The surface this binder covers on small ribosomal subunit protein bS6, from a candidate division WOR-3 bacterium, is mostly a sheet of strands, bordered by loops and part of a helix. The binder is a 126-residue nanobody, numbered sequentially rather than by an antibody scheme. Structures and binding outcomes alike are computer predictions, not measurements.

Target sequence: MTNHNKYECVIILSEKMSEEEINKINNDLKNIFQNCGANNIVLDKKEKRKFAYPIKKLEYGYYLFYKFESPAETIDKIKESIKHNENILRSYFINYGRD

Starting binder: QVQLVESGGGLVQPGGSLRLSCAASGSTFSRLAMGWYRQAPGKQRELVAHILDFGGTSYADSVKGRFTISRDNAKNTVYLQMNSLKPEDTAVYYCNELDVWLFDGDESRRSGGGSWGQGTQVTVSS

Modelled complex:
Amino acid sequence: MTNHNKYECVIILSEKMSEEEINKINNDLKNIFQNCGANNIVLDKKEKRKFAYPIKKLEYGYYLFYKFESPAETIDKIKESIKHNENILRSYFINYGRD
Amino acid sequence: QVQLVESGGGLVQPGGSLRLSCAASGSTFSRLAMGWYRQAPGKQRELVAHILDFGGTSYADSVKGRFTISRDNAKNTVYLQMNSLKPEDTAVYYCNELDVWLFDGDESRRSGGGSWGQGTQVTVSS
């Protein structure tokens, strides 16, 4: 694989979401990542954490940590696909470098 | 611009431990996502661990389970606890603001790209 980077995407969701809602958004996100061109998509971990400071007056959230490999343009496509999702409080895209 | 000073490196035997520190200057430290990076001779600098501004940590596969990143916002300091060190962990270690695209529901922004410090040498050798 040439010109692919290792990325991590961290998604922060509201503590008000049920486990069923979190599972649905997890499946939706994996499909979005795949359709945008990401490979080797893994939900590395899911955890509930207290925020270091509140987001929209919420003190806790669910963190979904995804790892995948893709060309850089895949990141822009994913950003556009999720930018209007009101269930997502924060999203982070971190470049872990090339293979 | 945030200035960063790494310390705590040294020479250690395989299986040993070290704790790295990164002192940051600047009043906005608590609002920064931070990363630990390393660069071995002849290799590109790589991200090994990060800690987000809202909390939450993640690690490169090569160090997962052995390294722990943490922060103390009162001291403007980020730490890297390195256990079970291996010769392949030998590198100069740097901290910096995490190179990250962030979306907070209202705006998209990119962060990172600050100046690198001198780093701290970690050498794992028998």

Q: Binder Leu52, in CDR2, touches target Val10 and Tyr92. Binder Phe103, in CDR3, rests on target Lys83 and pairs backbones with Ser91. Is L52V with F103N predicted to weaken or strengthen binding?

A: Weaken it, greatly. Val52 loses target Val10, and Asn103 trades both old contacts for a hydrogen bond to the Lys83 backbone. Either loss could contribute.

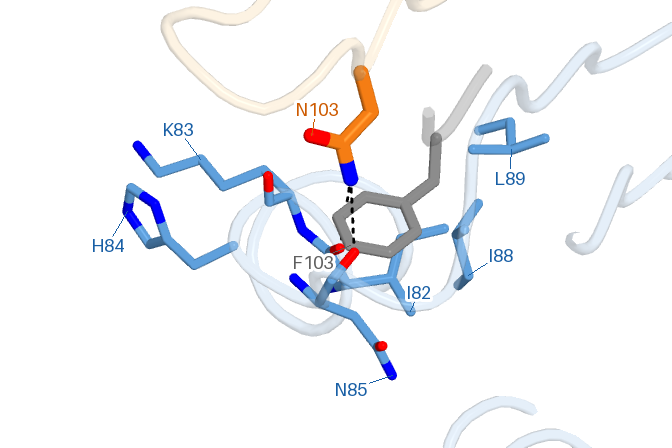
F103N near target Ile82, Lys83 and His84, with the old side chain gray, the new orange and the target blue. Dashes in these pictures mark polar contacts in a single prediction; only those that persist from model to model count as bonds in the text.

Q: Would you expect L52V alone, shortening the side chain against target Val10 and Tyr92, to loosen the binder's hold?

A: No, the predicted hold is about the same, and Leu52 stays. The pose shifts and Val10 is again lost, which implicates F103N, alone or in combination, in the previous drop.

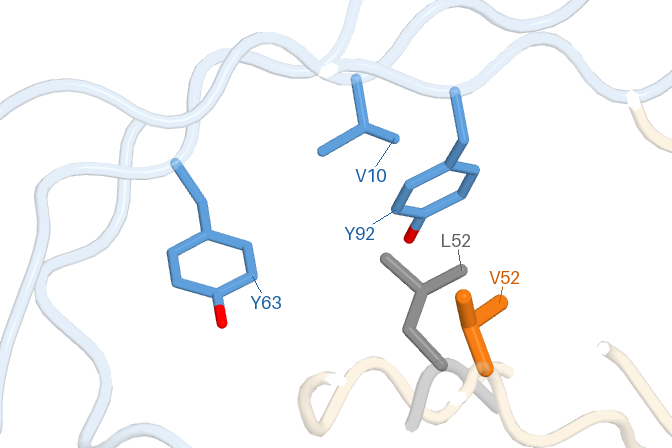
L52V beside target Val10, Tyr63 and Tyr92.

Q: In CDR2, Thr57's backbone bonds to target Lys45, while Ser58 bonds to target Glu8 and touches Phe65. What do T57W and S58W do to predicted affinity?

A: They lower it. Trp57 turns to target Arg49, and Trp58 leans on Glu8 without the hydrogen bond. Two indole rings may crowd this patch.

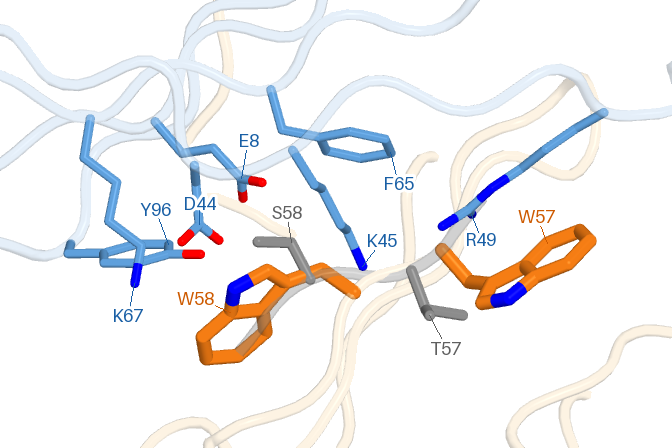
T57W and S58W near target Glu8, Lys45, Arg49 and Phe65.

Q: In CDR3, Trp101 touches target Lys79 and pairs backbones with Phe93, while Asp104 meets target Arg90. Is W101K with D104E a predicted gain, loss or neutral change?

A: Neutral, so neither swap is kept. Lys101 retains the pairing, and Glu104 forms a salt bridge with Arg90. The backbone may matter more than the ring at 101.

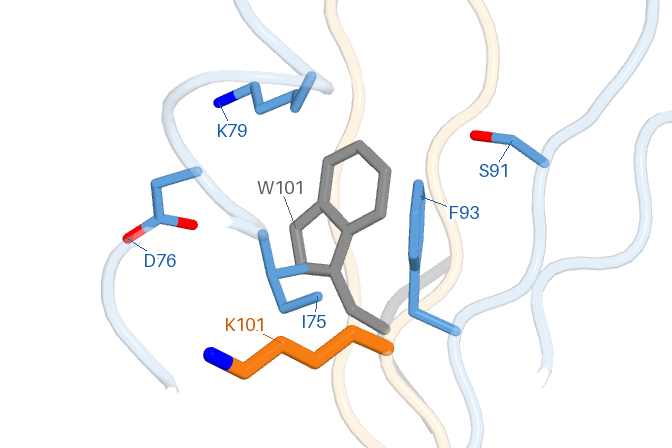
W101K near target Ile75, Lys79 and Phe93.

Q: Binder Phe54 nestles among target Phe51, Tyr53, Ile55 and Arg90, and binder Leu98 touches target Ile94. Which tag fits the prediction for F54Y with L98Y: better, worse or tie?

A: Far worse. No reliable pose emerges, so contacts cannot show whether the added hydroxyl or the larger residue at 98 is responsible.

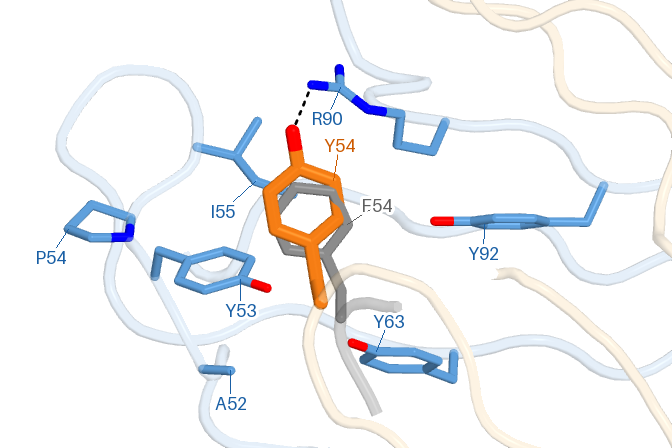
F54Y with target Tyr53, Ile55, Tyr63 and Arg90.

Q: Binder Asp53 hydrogen-bonds to target Tyr53 and Tyr92, and Ser58 to target Glu8. Is it correct that D53Y with S58I is predicted to outperform the best design so far?

A: Incorrect; it falls far short. The new tyrosine touches target Tyr92, and Ile58 touches target Glu8 and Phe65, but the hydrogen bonds vanish. Packing seems a poor substitute for them.

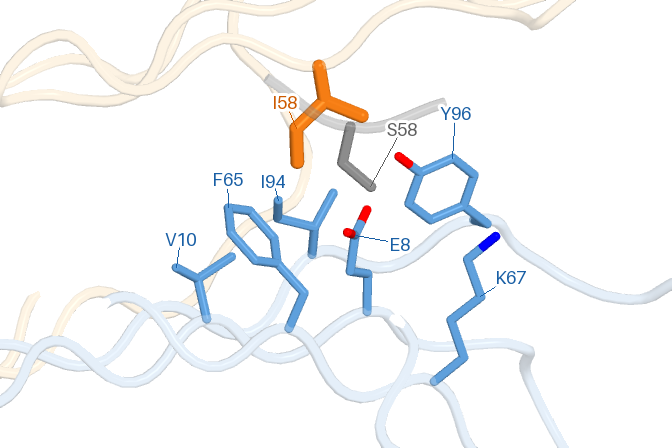
S58I near target Glu8, Phe65 and Tyr96.

Q: Binder Leu52 touches target Val10 and Tyr92, while CDR3's Asp99 only grazes target Phe93 through Asn95. Does L52A with D99P weaken or strengthen modelled binding?

A: It weakens it sharply, leaving no trustworthy pose. Alanine may leave a cavity, and proline may distort the backbone beside the target strand, but neither swap is isolated.

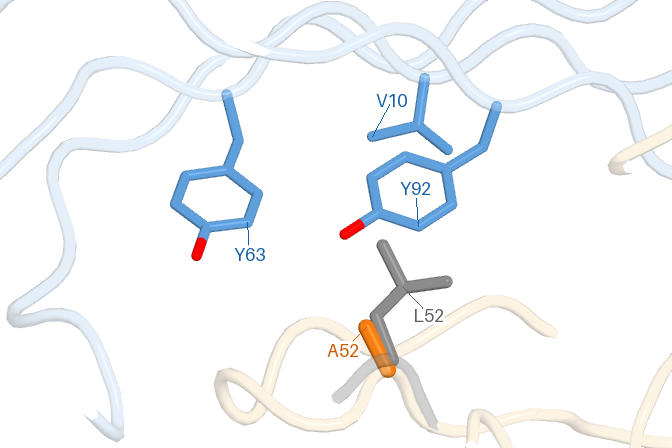
L52A laid onto the earlier pose, beside target Val10, Tyr63 and Tyr92.

Q: Binder Thr57 bonds through its backbone to target Lys45, and Phe103 meets target Lys83 and Ser91. Would you expect T57F with F103L to loosen the hold?

A: No, the predicted hold tightens, and both swaps carry forward. Both backbone bonds survive, and Leu103 reaches target Lys79 and Ile82 as well as Lys83. Flexible leucine may fit this helix better, though the credit cannot be divided.

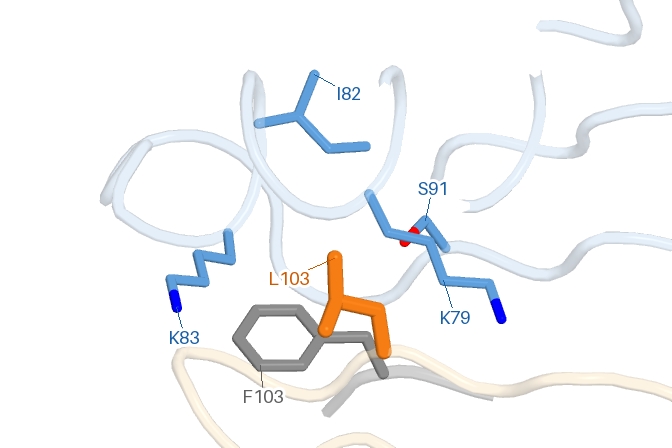
F103L among target Lys79, Ile82, Lys83 and Ser91.

Q: CDR1's Ala33 has no steady partner, while CDR2's His50 now bonds to target Glu8 and Tyr96 and touches Ile94. What do A33L and H50I do to computed affinity?

A: They raise it, and both are kept. Leu33 reaches target Tyr92, Ile50 stays on Ile94, and binder Asp99 engages target Asn95. Covering the hydrophobic sheet plausibly outweighs histidine's lost hydrogen bonds.

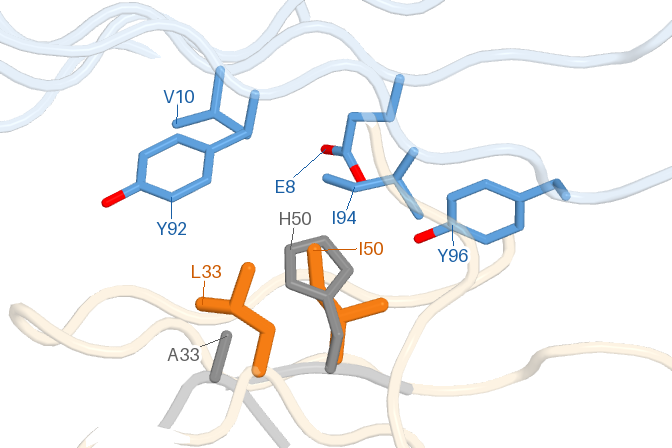
A33L and H50I by target Tyr92, Ile94 and Tyr96.

Q: Binder Phe54 sits against the target's Phe51 to Ile55 loop, and Leu103 against target Ile82 and Lys83. Would you label F54W with L103T a gain, a loss or neutral?

A: A predicted loss. Trp54 gives up the loop for a hydrogen bond to target Tyr92, and Thr103 keeps only its backbone pairing. Tryptophan may be too large, and threonine too short and polar.

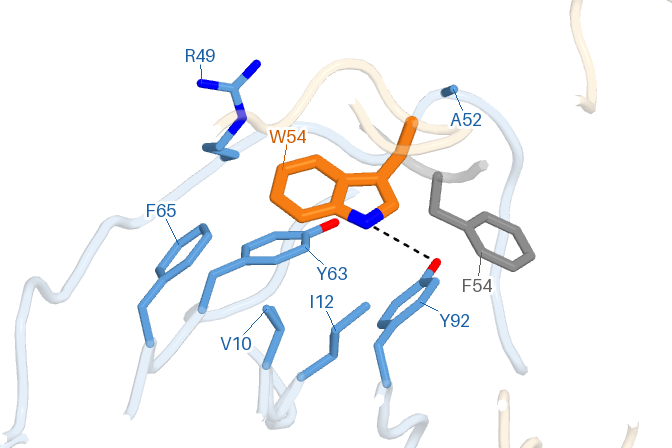
F54W near target Ala52, Tyr63 and Tyr92.

Q: Binder Ser58 contacts target Glu8 and Phe65, and Tyr59's backbone bonds to target Lys67. Is S58N with Y59I better, worse or a tie?

A: A predicted tie, and not adopted. Asn58 keeps serine's partners and adds target Asp44 and Lys45, while Ile59 scarcely reaches Lys67. The changes may offset each other.

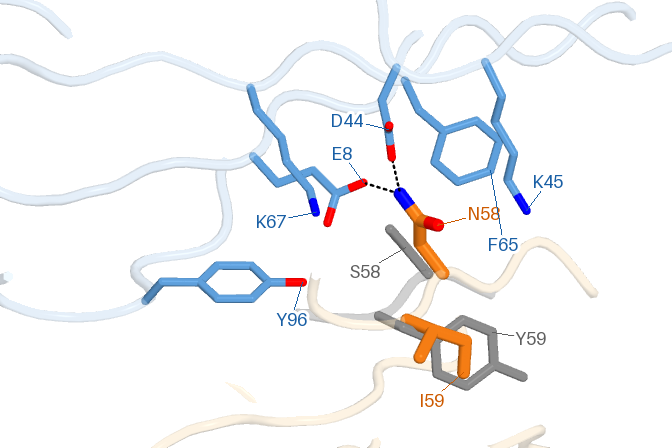
S58N and Y59I near target Glu8, Asp44 and Lys67.

Q: Binder Ser30 brushes target Tyr53, and Leu52 touches target Val10 and Tyr92. Is it correct that S30E with L52I beats the best design so far?

A: Incorrect; predicted binding is far poorer. Glu30 finds no steady partner and Ile52 loses Val10. Since L52V lost that contact harmlessly, it alone hardly explains the drop.

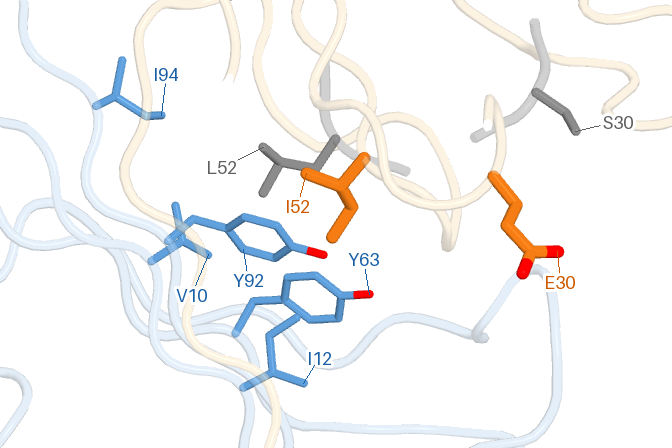
S30E and L52I, with target Val10, Tyr63 and Tyr92.

Q: Binder Leu33 lies on target Tyr92, and CDR3's Asp106 bonds to target His84. Does L33F with D106E weaken or strengthen predicted binding?

A: It weakens it greatly. Both partners remain, although binder Gly55 loses its backbone bond to target Tyr63. The ring may crowd CDR2, but the contacts offer no clear explanation.

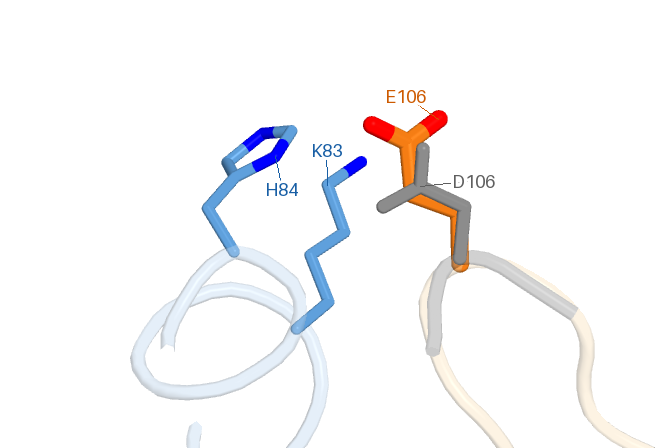
D106E beside target Lys83 and His84.

Q: Binder Leu33 and Leu102 both touch target Tyr92. Would you expect L33I with L102N to loosen the hold?

A: No, the modelled hold is essentially unchanged, and the leucines stay. Both replacements still reach Tyr92, which may suffice even though binder Asp99 releases target Asn95.

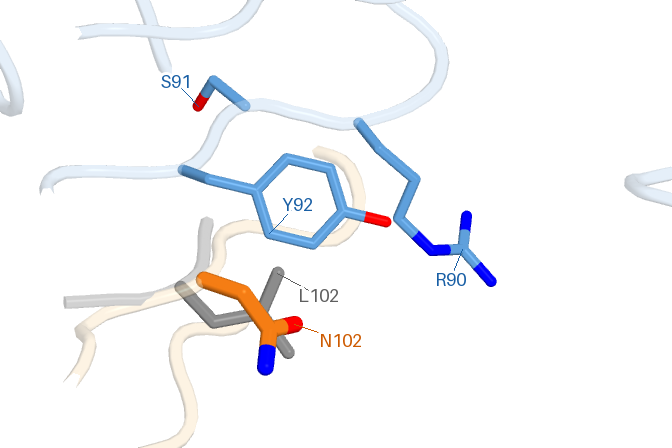
L102N near target Arg90, Ser91 and Tyr92.

Q: Binder Leu33 and Ile50 cover target Tyr92 and Ile94, respectively. What do L33G and I50V do to expected affinity?

A: They lower it. Val50 keeps Ile94 and adds target Tyr96, but Gly33 loses Tyr92 and binder Leu98 leaves Ile94. Smaller residues probably cover the sheet less well.

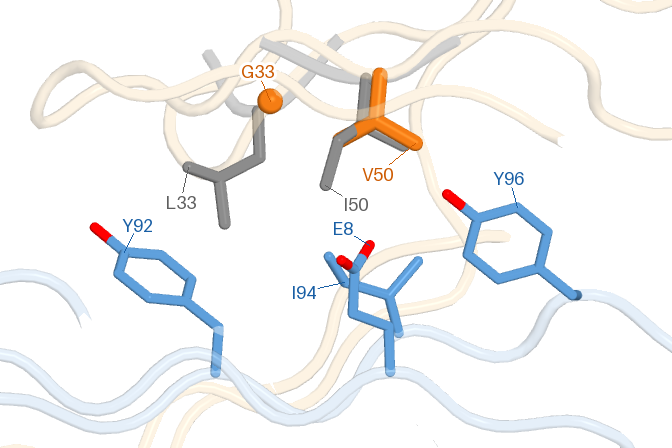
L33G and I50V by target Tyr92, Ile94 and Tyr96.

Q: Binder Phe57 rests on target Arg49 and bonds through its backbone to Lys45, while Asp99 holds target Asn95. Is F57E with D99H a gain, a loss or neutral?

A: Neutral in the prediction, so neither is kept. Glu57 preserves the backbone bond and forms a salt bridge with Arg49, while His99 merely skims the strand. Arginine can plausibly accommodate either a ring or an acid.

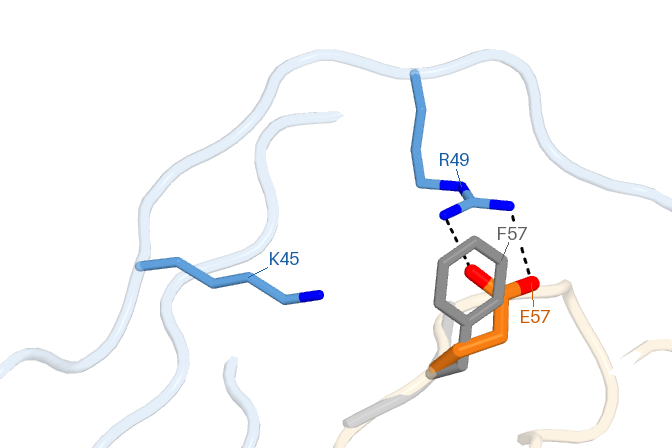
F57E beside target Lys45 and Arg49.

Q: Binder Asp99 bonds to target Asn95 through backbone and side chain. How would you tag D99E: better, worse or tie?

A: A computed tie, and Asp99 stays. Glu99 loses Asn95 and only brushes target Phe93 and Ile94, suggesting those bonds are dispensable.

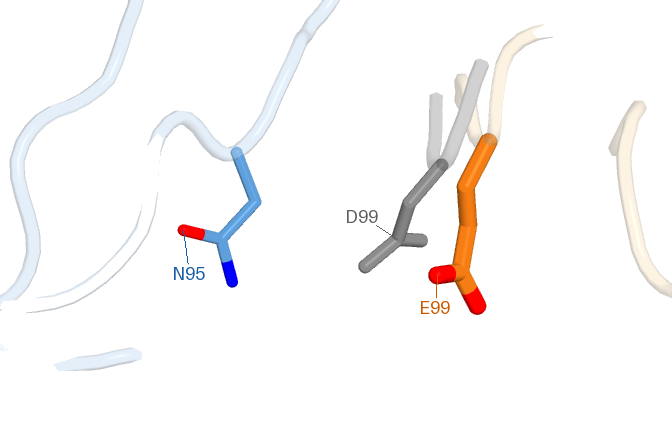
D99E beside target Asn95.

Q: Binder Leu52 touches target Val10 and Tyr92, and binder Asp53 bonds to that same tyrosine. Is it correct that L52I with D53M outperforms the best design so far?

A: Incorrect; it is predicted to do far worse, with no dependable pose. Altered branching and the lost carboxylate may both unsettle CDR2.

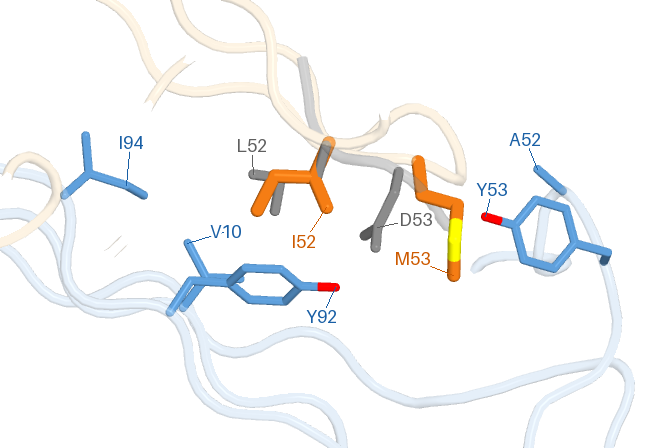
L52I and D53M laid onto the earlier pose, near target Val10, Tyr53 and Tyr92.

Q: CDR3's Gly113 makes no steady target contact. Does G113P weaken or strengthen predicted binding?

A: It strengthens it, and the swap is kept. Pro113 has no steady partner either, so its contacts do not explain the gain. Proline may stiffen the loop in a useful shape.

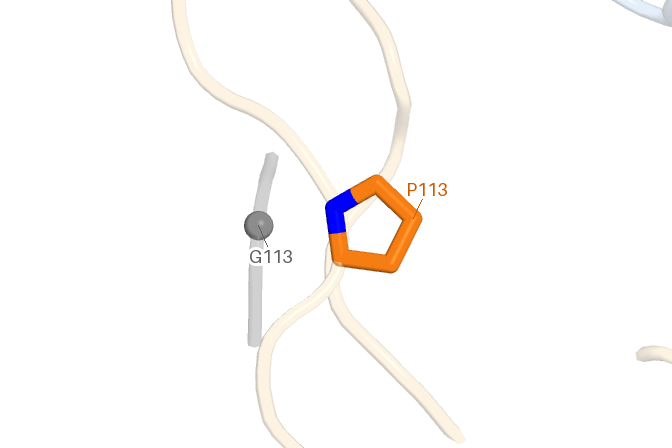
G113P, with no target residue close enough to draw.

The best design overall carries A33L, H50I, T57F, F103L and G113P, and is predicted to bind far better than the start.

Final binder: QVQLVESGGGLVQPGGSLRLSCAASGSTFSRLLMGWYRQAPGKQRELVAIILDFGGFSYADSVKGRFTISRDNAKNTVYLQMNSLKPEDTAVYYCNELDVWLLDGDESRRSGPGSWGQGTQVTVSS

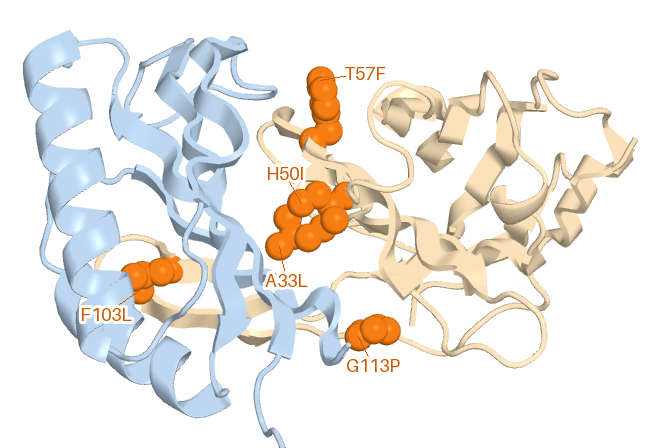
The final complex, with the target pale blue, the binder pale orange and changed side chains as orange spheres.

The predictions favor medium aliphatic side chains at binder positions 33, 50, 52 and 98, covering target Val10, Tyr92 and Ile94, and leucine at 103 against the helix. They favor keeping binder Phe54 against the target loop, Asp53 bonded to target Tyr92, and a small polar residue at 58 for target Glu8. The backbones of binder residues 101 and 103 pair with target Phe93 and Ser91, while proline at 113 seems to help indirectly.

Binder positions 57, 99, 101 and 102 accept some variety. The predictions discourage glycine or phenylalanine at 33, alanine or isoleucine at 52, losing the acid at 53, larger rings at 54, hydrophobic bulk at 58, proline at 99 and small polar residues at 103, although each warning rests on paired swaps.